Client: My target is methylated-DNA--protein-cysteine methyltransferase: MSVETLVAEMAHGRVSKIFDGGKLIGISIDEGGVNHAEGLESGFDWPDLVEDIDWSMVTPFRRLVFEALLDNVPRGSLITYGELASAAGSPGSARAVGSALSSNPWPLVVPCHRVVRSNGHIGPYSAGSGIFTKRWLLISEGLEIDAEFRFDQKNLMKIAREARDATIQTKM

The starting minibinder is: SSRKERRMERVLGLLRENKEKFKKRIKELREEGSEEAKERREEIKETMEEAVDNAKENYSDILSPEQREELESMLEELEE

Folding the sequences together gives this model.
């Protein structure tokens, strides 16, 4: 079975969708550090590709993390690593969540760029041009990310707050 | 390829620009002297290190020796 690659060309670069036997096995981002002004005029949102994901490529834990992200963090919203761990059913596992996200085969489709640090820094990104791509994606989604890669914590979404509140209630 | 080389050059440009901004910011934070300022300096250095490491990994097949040395010097410049 041969691998098939489908390319989406964009003003700022290209995104490759990689299929094997009709299943989505990867997304590759090929863009070279788009400035944030240009990023505000573009965005990526491919919810239809979620159905094509080859979930056999990931462990049950990584799948729980990715599904929690897909279910709880829409475009324009943020969640912290700790909040995502709680939403995935593993409170206290923020480090393990970070590891799961750093090897995400499907960036953009599984929106790992929306996972940020609780201290107000957006954190690392392994796809595209790294943290520059992460900043650009967040800006294109309507978020304000400054030149030091920080966001105003008031921009943490209501859903992320509800996940945090649910964890507190569970501990009671 | 020529596209990958152009992409690399744009990323190197962003790294140079960010390095200069970060050097200035680190100097300002050092003058403040608080524990919070120290934490922010470490955060800035970590951010730059991760960005440099990403570029080295992504462009390992086309970076020149001079460009690799430039990337390493960026991190040294932030340490003072």
């Amino acid at each position: 079975m041969s691998v098939e690659t489908l390319v989406a060309e964009m003003a700022h670069g290209r995104v490759s969708k990689i299929f094997d036997g009709g299943k989505l096995i990867g997304i590759s981002i090929d863009e070279g550090g788009v400035n944030h002004a240009e990023g505000l005029e573009s965005g990526f949102d491919w919810p239809d590709l979620v159905e094509d994901i080859d979930w056999s490529m990931v462990t049950p834990f990584r799948r729980l993390v990715f599904e929690a992200l897909l279910d709880n963090v829409p475009r324009g919203s943020l969640i912290t690593y700790g909040e995502l761990a709680s939403a995935a059913g593993s409170p206290g596992s923020a480090r393990a969540v970070g590891s799961a996200l750093s090897s995400n085969p499907w960036p953009l489709v599984v929106p790992c760029h929306r996972v940020v640090r609780s201290n107000g820094h957006i954190g690392p990104y392994s796809a595209g041009s790294g943290i520059f791509t992460k900043r650009w994606l967040l800006i294109s989604e309507g978020l304000e990310i400054d030149a030091e890669f920080r966001f105003d914590q008031k921009n943490l979404m209501k859903i992320a707050r509800e996940a945090r509140d649910a964890t507190i209630q569970t501990k009671m | 390829s020529s596209r990958k080389e152009r992409r690399m050059e744009r990323v190197l440009g962003l790294l140079r620009e960010n390095k200069e901004k970060f050097k200035k910011r680190i100097k300002e934070l050092r003058e403040e002297g608080s524990e919070e300022a120290k934490e922010r300096r470490e955060e800035i250095k970590e951010t730059m290190e991760e960005a440099v490491d990403n570029a080295k990994e992504n462009y390992s097949d086309i970076l020149s020796p001079e460009q690799r040395e430039e990337l390493e010097s960026m991190l040294e410049e932030l340490e003072e």

Consultant: Every structure and binding outcome here is computed by a model, not measured.

Client: Before I order tryptophan in place of Arg3 with tyrosine in place of Arg40, do they hurt binding?

Consultant: Yes, predicted binding suffers badly. In the starting design, our baseline, Arg3 on the first helix lies against the target's Arg14, and Arg40 on the second forms a salt bridge with the target's Glu148. Losing that bridge may matter, but the variant has no reliable pose, and either mutation could be responsible.

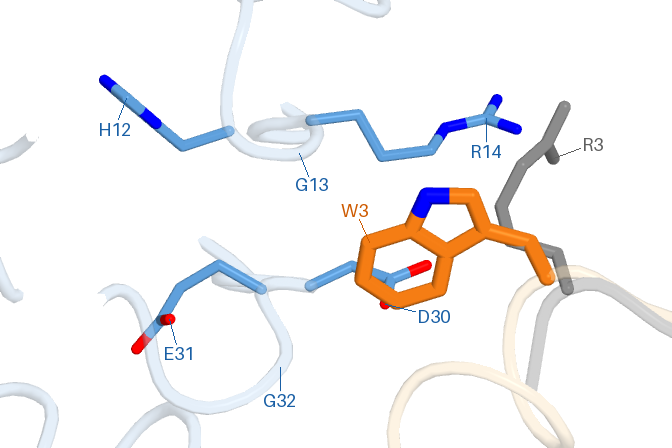
Tryptophan in place of Arg3, overlaid on the baseline pose near target Arg14 and Asp30, with the old side chain gray, the new orange and target residues blue. The close-ups each come from a single predicted structure, whose polar contacts are dashed; some don't hold up in repeat predictions, and the text doesn't count them.

Client: If serine in place of Arg3 and glutamine in place of Thr47 were the only differences from the baseline, would binding stay the same?

Consultant: No, it is predicted to fall sharply. Thr47 hydrogen-bonds to the target's His121 and nestles against that ring and Phe149. Glutamine may be too long there, though the uncertain pose and the second mutation leave that open.

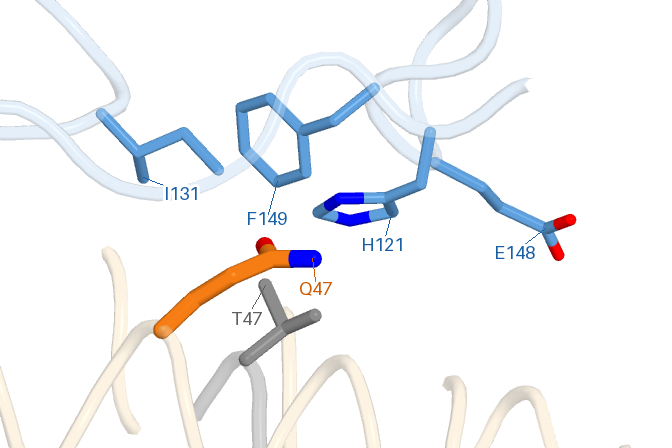
Glutamine in place of Thr47, near target His121 and Phe149.

Client: Real talk, is aspartate in place of Glu43 bad news?

Consultant: Yes, modelled binding suffers greatly. Glu43 hydrogen-bonds to the target's Asn119, rests on His121 and forms a salt bridge with Arg150. Aspartate keeps only the bridge, and the binder's first helix shifts its contacts. Being one carbon shorter, it probably supplies the charge without the necessary reach.

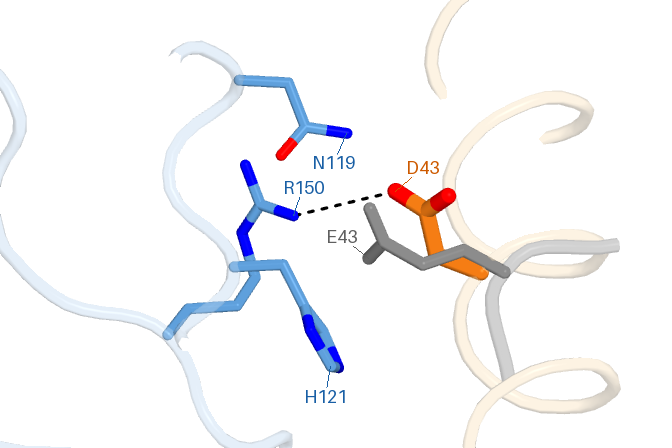
Aspartate in place of Glu43, near target Asn119, His121 and Arg150.

Client: What happens with asparagine in place of Arg25 and isoleucine in place of Ala51?

Consultant: Predicted binding goes far down, with no dependable pose. Asparagine cannot reproduce Arg25's salt bridge to the target's Glu148. Ala51 only grazes the target's Ile131 and Phe132, but isoleucine might still crowd them. I cannot separate the two effects.

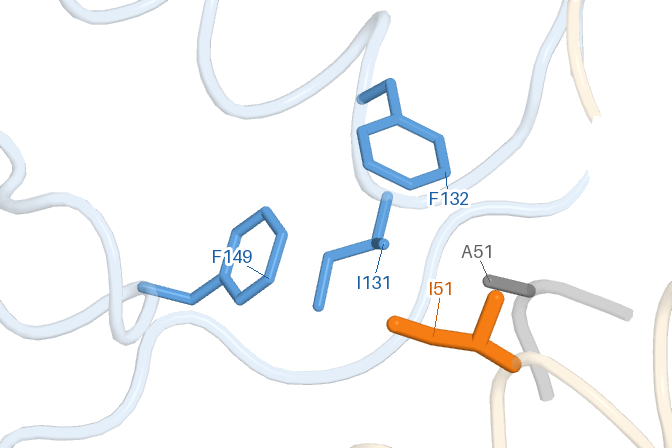
Isoleucine in place of Ala51, near target Ile131 and Phe132.

Client: Do glutamate in place of Arg3 and tyrosine in place of Glu43 make the binder less effective?

Consultant: Yes, much less effective in the prediction. Glutamate might seem a better neighbor for the target's Arg14, but tyrosine gives up the charge that pairs with the target's Arg150. The model finds no convincing pose, so any benefit at position 3 stays hidden.

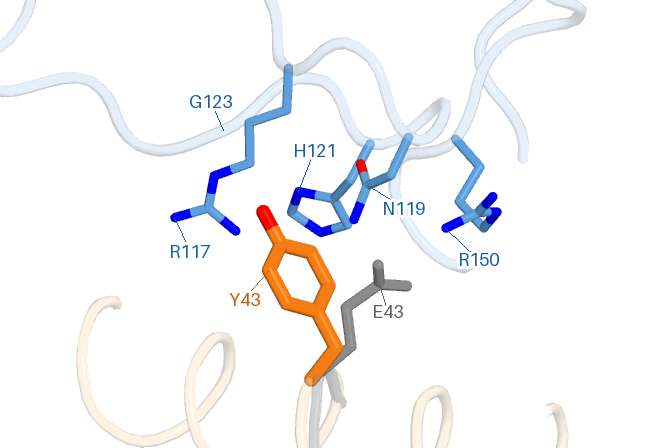
Tyrosine in place of Glu43, overlaid on the baseline pose near target Asn119, His121 and Arg150.

Client: Before I order asparagine in place of Arg10 with glutamine in place of Glu43, do they hurt binding?

Consultant: Yes, predicted binding suffers. Arg10 lies against the target's Gly32 and hydrogen-bonds to its backbone, whereas asparagine hardly reaches it. Gln43 stays on the target's His121, but loses Asn119 and trades the Arg150 salt bridge for a hydrogen bond. Both mutations could contribute.

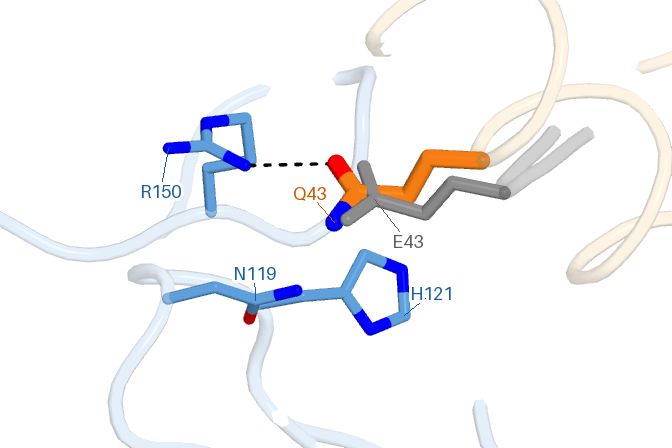
Glutamine in place of Glu43, near target Asn119, His121 and Arg150.

Client: If valine in place of Thr47 were the only difference, would binding hold steady?

Consultant: No, the model predicts a steep decrease and cannot settle on a pose. Valine has nearly threonine's shape, with a methyl replacing the hydroxyl. That suggests the hydrogen bond to the target's His121 matters, beyond simply filling the space.

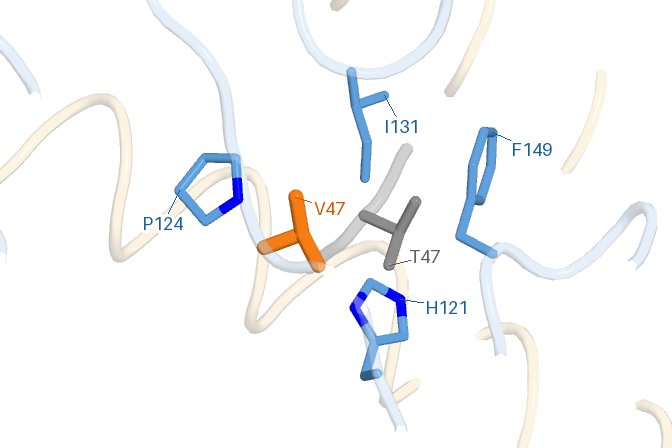
Valine in place of Thr47, near target His121 and Phe149.

Client: Honestly, are tyrosine in place of Leu15 and isoleucine in place of Arg40 bad news?

Consultant: Yes, very bad news for predicted binding. Leu15 sits against the target's Phe132, where tyrosine may be too bulky, and isoleucine cannot form a salt bridge with the target's Glu148. Without a trustworthy pose, both explanations are tentative.

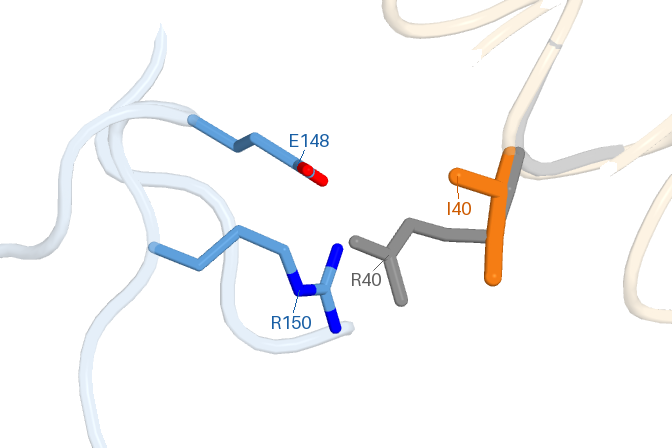
Isoleucine in place of Arg40, overlaid on the baseline pose near target Glu148 and Arg150.

Client: What happens to binding with methionine in place of Arg10?

Consultant: It likely goes down a long way. Methionine touches the target's Gly33 and Val34, giving up arginine's packing and hydrogen bond at Gly32. The binder's Val11 and Leu14 also lose contact with that glycine loop. A flexible hydrophobic chain apparently holds this region poorly.

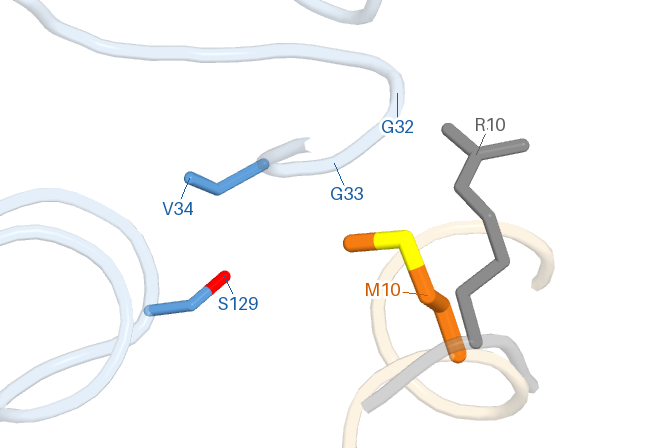
Methionine in place of Arg10, near target Gly32, Gly33 and Val34.

Client: Does alanine in place of Asn54 make the binder less effective?

Consultant: Yes, it is predicted to be less effective. Asn54 hydrogen-bonds to the target's Gly130 backbone, while alanine makes no lasting contact. The binder's Asn58 also loses its bond to the target's Gly128, so a polar side chain at 54 probably helps anchor this stretch.

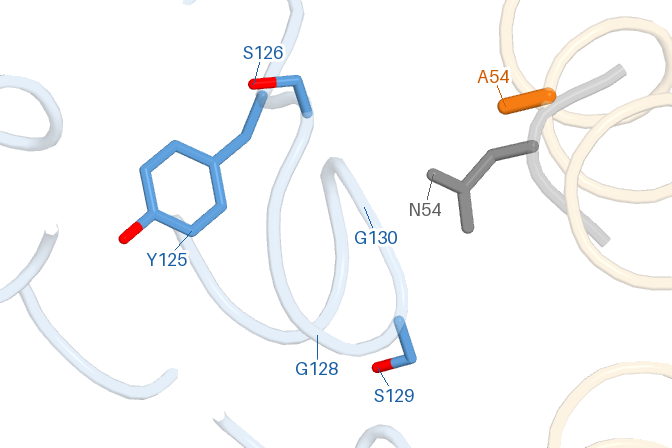
Alanine in place of Asn54, near target Gly128 and Gly130.

Client: Before I order tryptophan in place of Leu14 with phenylalanine in place of Glu46, do they hurt binding?

Consultant: Yes, severely, according to the model, which leaves the pose unresolved. Leu14 fits against the target's Gly33 and Phe132, where tryptophan may lack room. Phenylalanine removes Glu46's salt bridge with the target's Arg117. Neither mutation can be singled out.

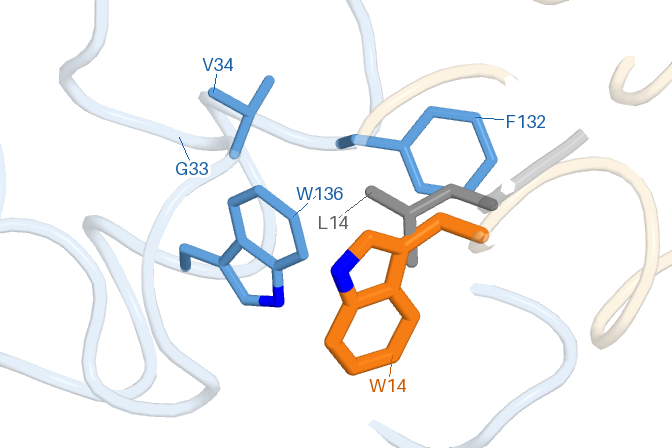
Tryptophan in place of Leu14, near target Gly33, Phe132 and Trp136.

Client: With lysine in place of Ala51 as the only difference, would binding remain the same?

Consultant: No, a large decrease is predicted, with no credible pose. Lysine brings length and charge beside the target's hydrophobic Ile131 and Phe132. Together with the isoleucine variant, this hints that the spot suits a small residue.

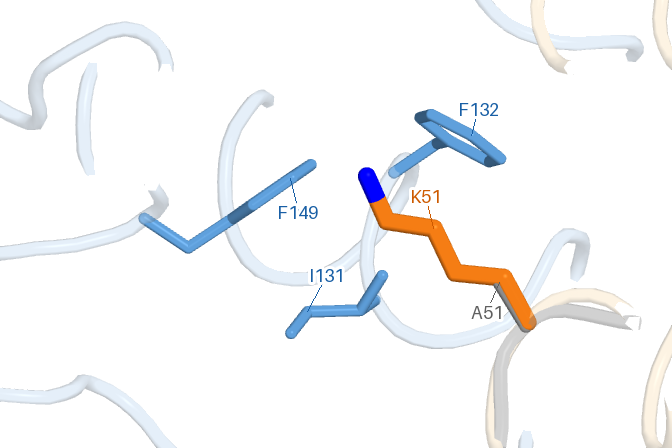
Lysine in place of Ala51, overlaid on the baseline pose near target Ile131, Phe132 and Phe149.

Client: Frankly, are tyrosine in place of Arg3 and aspartate in place of Asn58 bad news?

Consultant: Yes, computed binding drops heavily. Tyr3 hydrogen-bonds to the target's Glu9 and packs against Glu9, Gly13 and Arg14, yet Asp58 loses the hydrogen bond to the target's Gly128 backbone. Aspartate lacks asparagine's donor group, which may be the problem, but the contacts do not settle it.

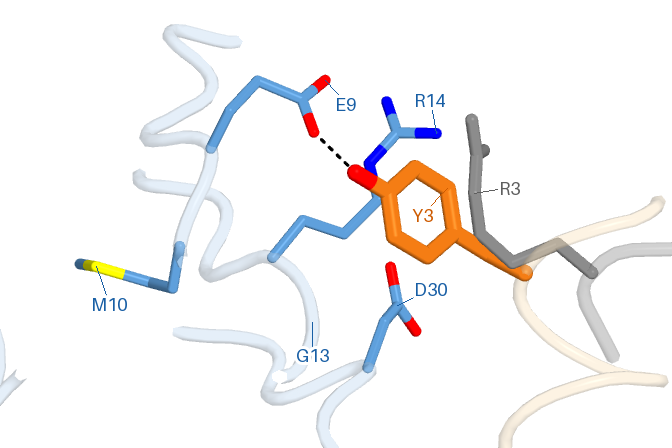
Tyrosine in place of Arg3, near target Glu9, Gly13 and Arg14.

Client: What happens with glutamine in place of Asn18 and arginine in place of Phe22?

Consultant: Binding likely plunges, and the pose is undetermined. Asn18 only brushes the target, whereas Phe22 leans on the target's Glu148 and Phe149. Losing that aromatic packing is a plausible cause, although this pair alone cannot establish it.

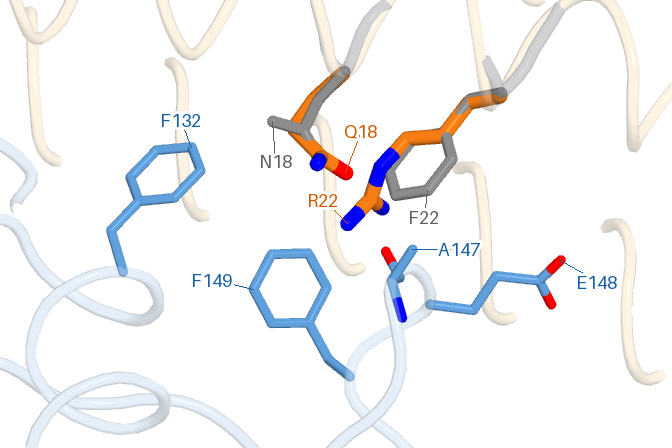
Arginine in place of Phe22 and glutamine in place of Asn18, overlaid on the baseline pose near target Phe132, Ala147, Glu148 and Phe149.

Client: Do glutamine in place of Asn18 and glutamine in place of Asn54 make the binder less effective?

Consultant: No, the prediction is more effective, and this variant becomes the baseline. Gln18 packs against the target's Phe132 and Phe149 and hydrogen-bonds to the Ala147 backbone, all barely within asparagine's reach. Gln54 switches its backbone partner from the target's Gly130 to Tyr125, while the binder's Glu46 loses its salt bridge. Extra length seems useful, though I cannot divide the credit. It also points to Arg22 as the previous variant's trouble.

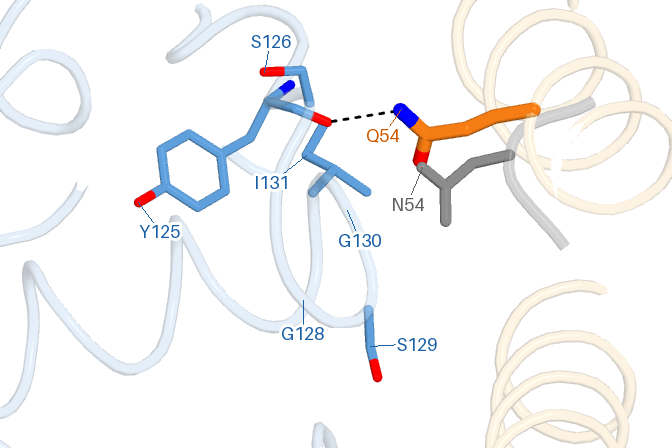
Glutamine in place of Asn54, near target Tyr125 and Gly130.

Client: Before I order phenylalanine in place of Arg10, does it hurt binding?

Consultant: No, it is predicted to help, so it joins both glutamines in the baseline. Arg10 by now only skims the target's Glu31 and Gly32. Phenylalanine packs against both, plus His36 and Trp136, and the binder's Leu14 gains contact with Trp136 too. A rigid, flat ring probably fits this surface better than methionine or asparagine, though those were tried on the earlier baseline.

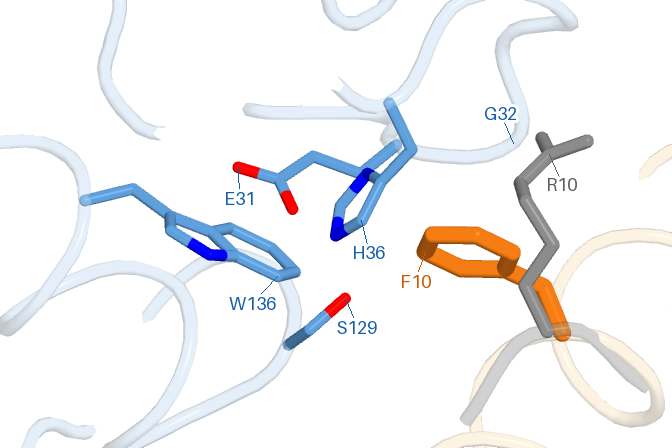
Phenylalanine in place of Arg10, near target Glu31, Gly32, His36 and Trp136.

Client: If glutamine in place of Arg40 and leucine in place of Glu46 were the only differences, would binding stay the same?

Consultant: No, predicted binding decreases sharply, so the baseline stands. Neither new residue holds onto the target, and the binder's Phe10 and Leu14 slip off the target's Trp136. Since Glu46 was scarcely engaged, I suspect the loss of Arg40's bridge to the target's Glu148.

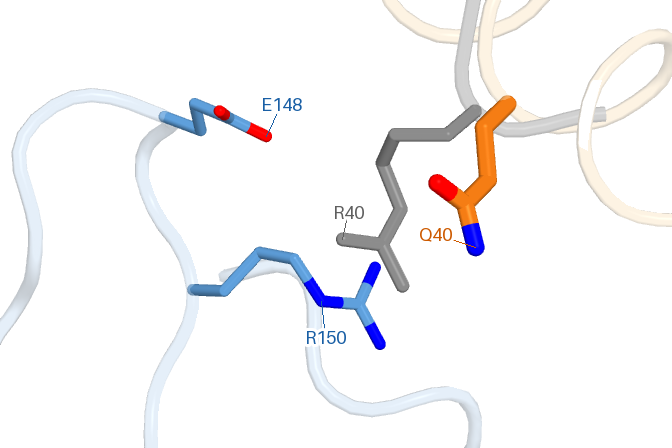
Glutamine in place of Arg40, near target Glu148 and Arg150.

Client: Which design comes out best?

Consultant: The one carrying Phe10, Gln18 and Gln54. It is predicted to bind far better than the start, with a confidently modelled interface: SSRKERRMEFVLGLLREQKEKFKKRIKELREEGSEEAKERREEIKETMEEAVDQAKENYSDILSPEQREELESMLEELEE

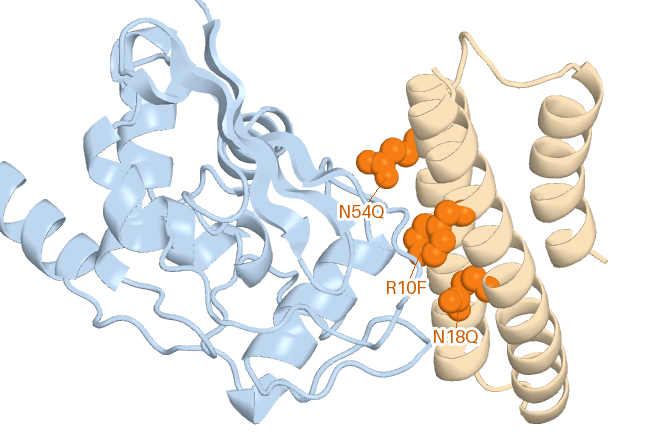
The final complex, with the target pale blue, the binder pale orange and the side chains that differ from the start as orange spheres.

Client: So what does this target want from a binder?

Consultant: On the first helix, the predictions favor an aromatic ring at 10 against the target's His36 and Trp136, leucines at 14 and 15 against Phe132, and phenylalanine at 22 against Phe149. They favor glutamines at 18 and 54, taken together, to reach the target's backbone.

On the second helix, they favor glutamate's length and charge at 43, threonine's hydroxyl at 47 and a small residue at 51. The binder's Arg25 and Arg40 both pair with the target's Glu148 and look worth keeping, though that evidence comes from double mutations.

The predictions argue against shortening 43, removing the hydrogen-bonding groups at 47 or 54, and putting methionine at 10 or lysine at 51.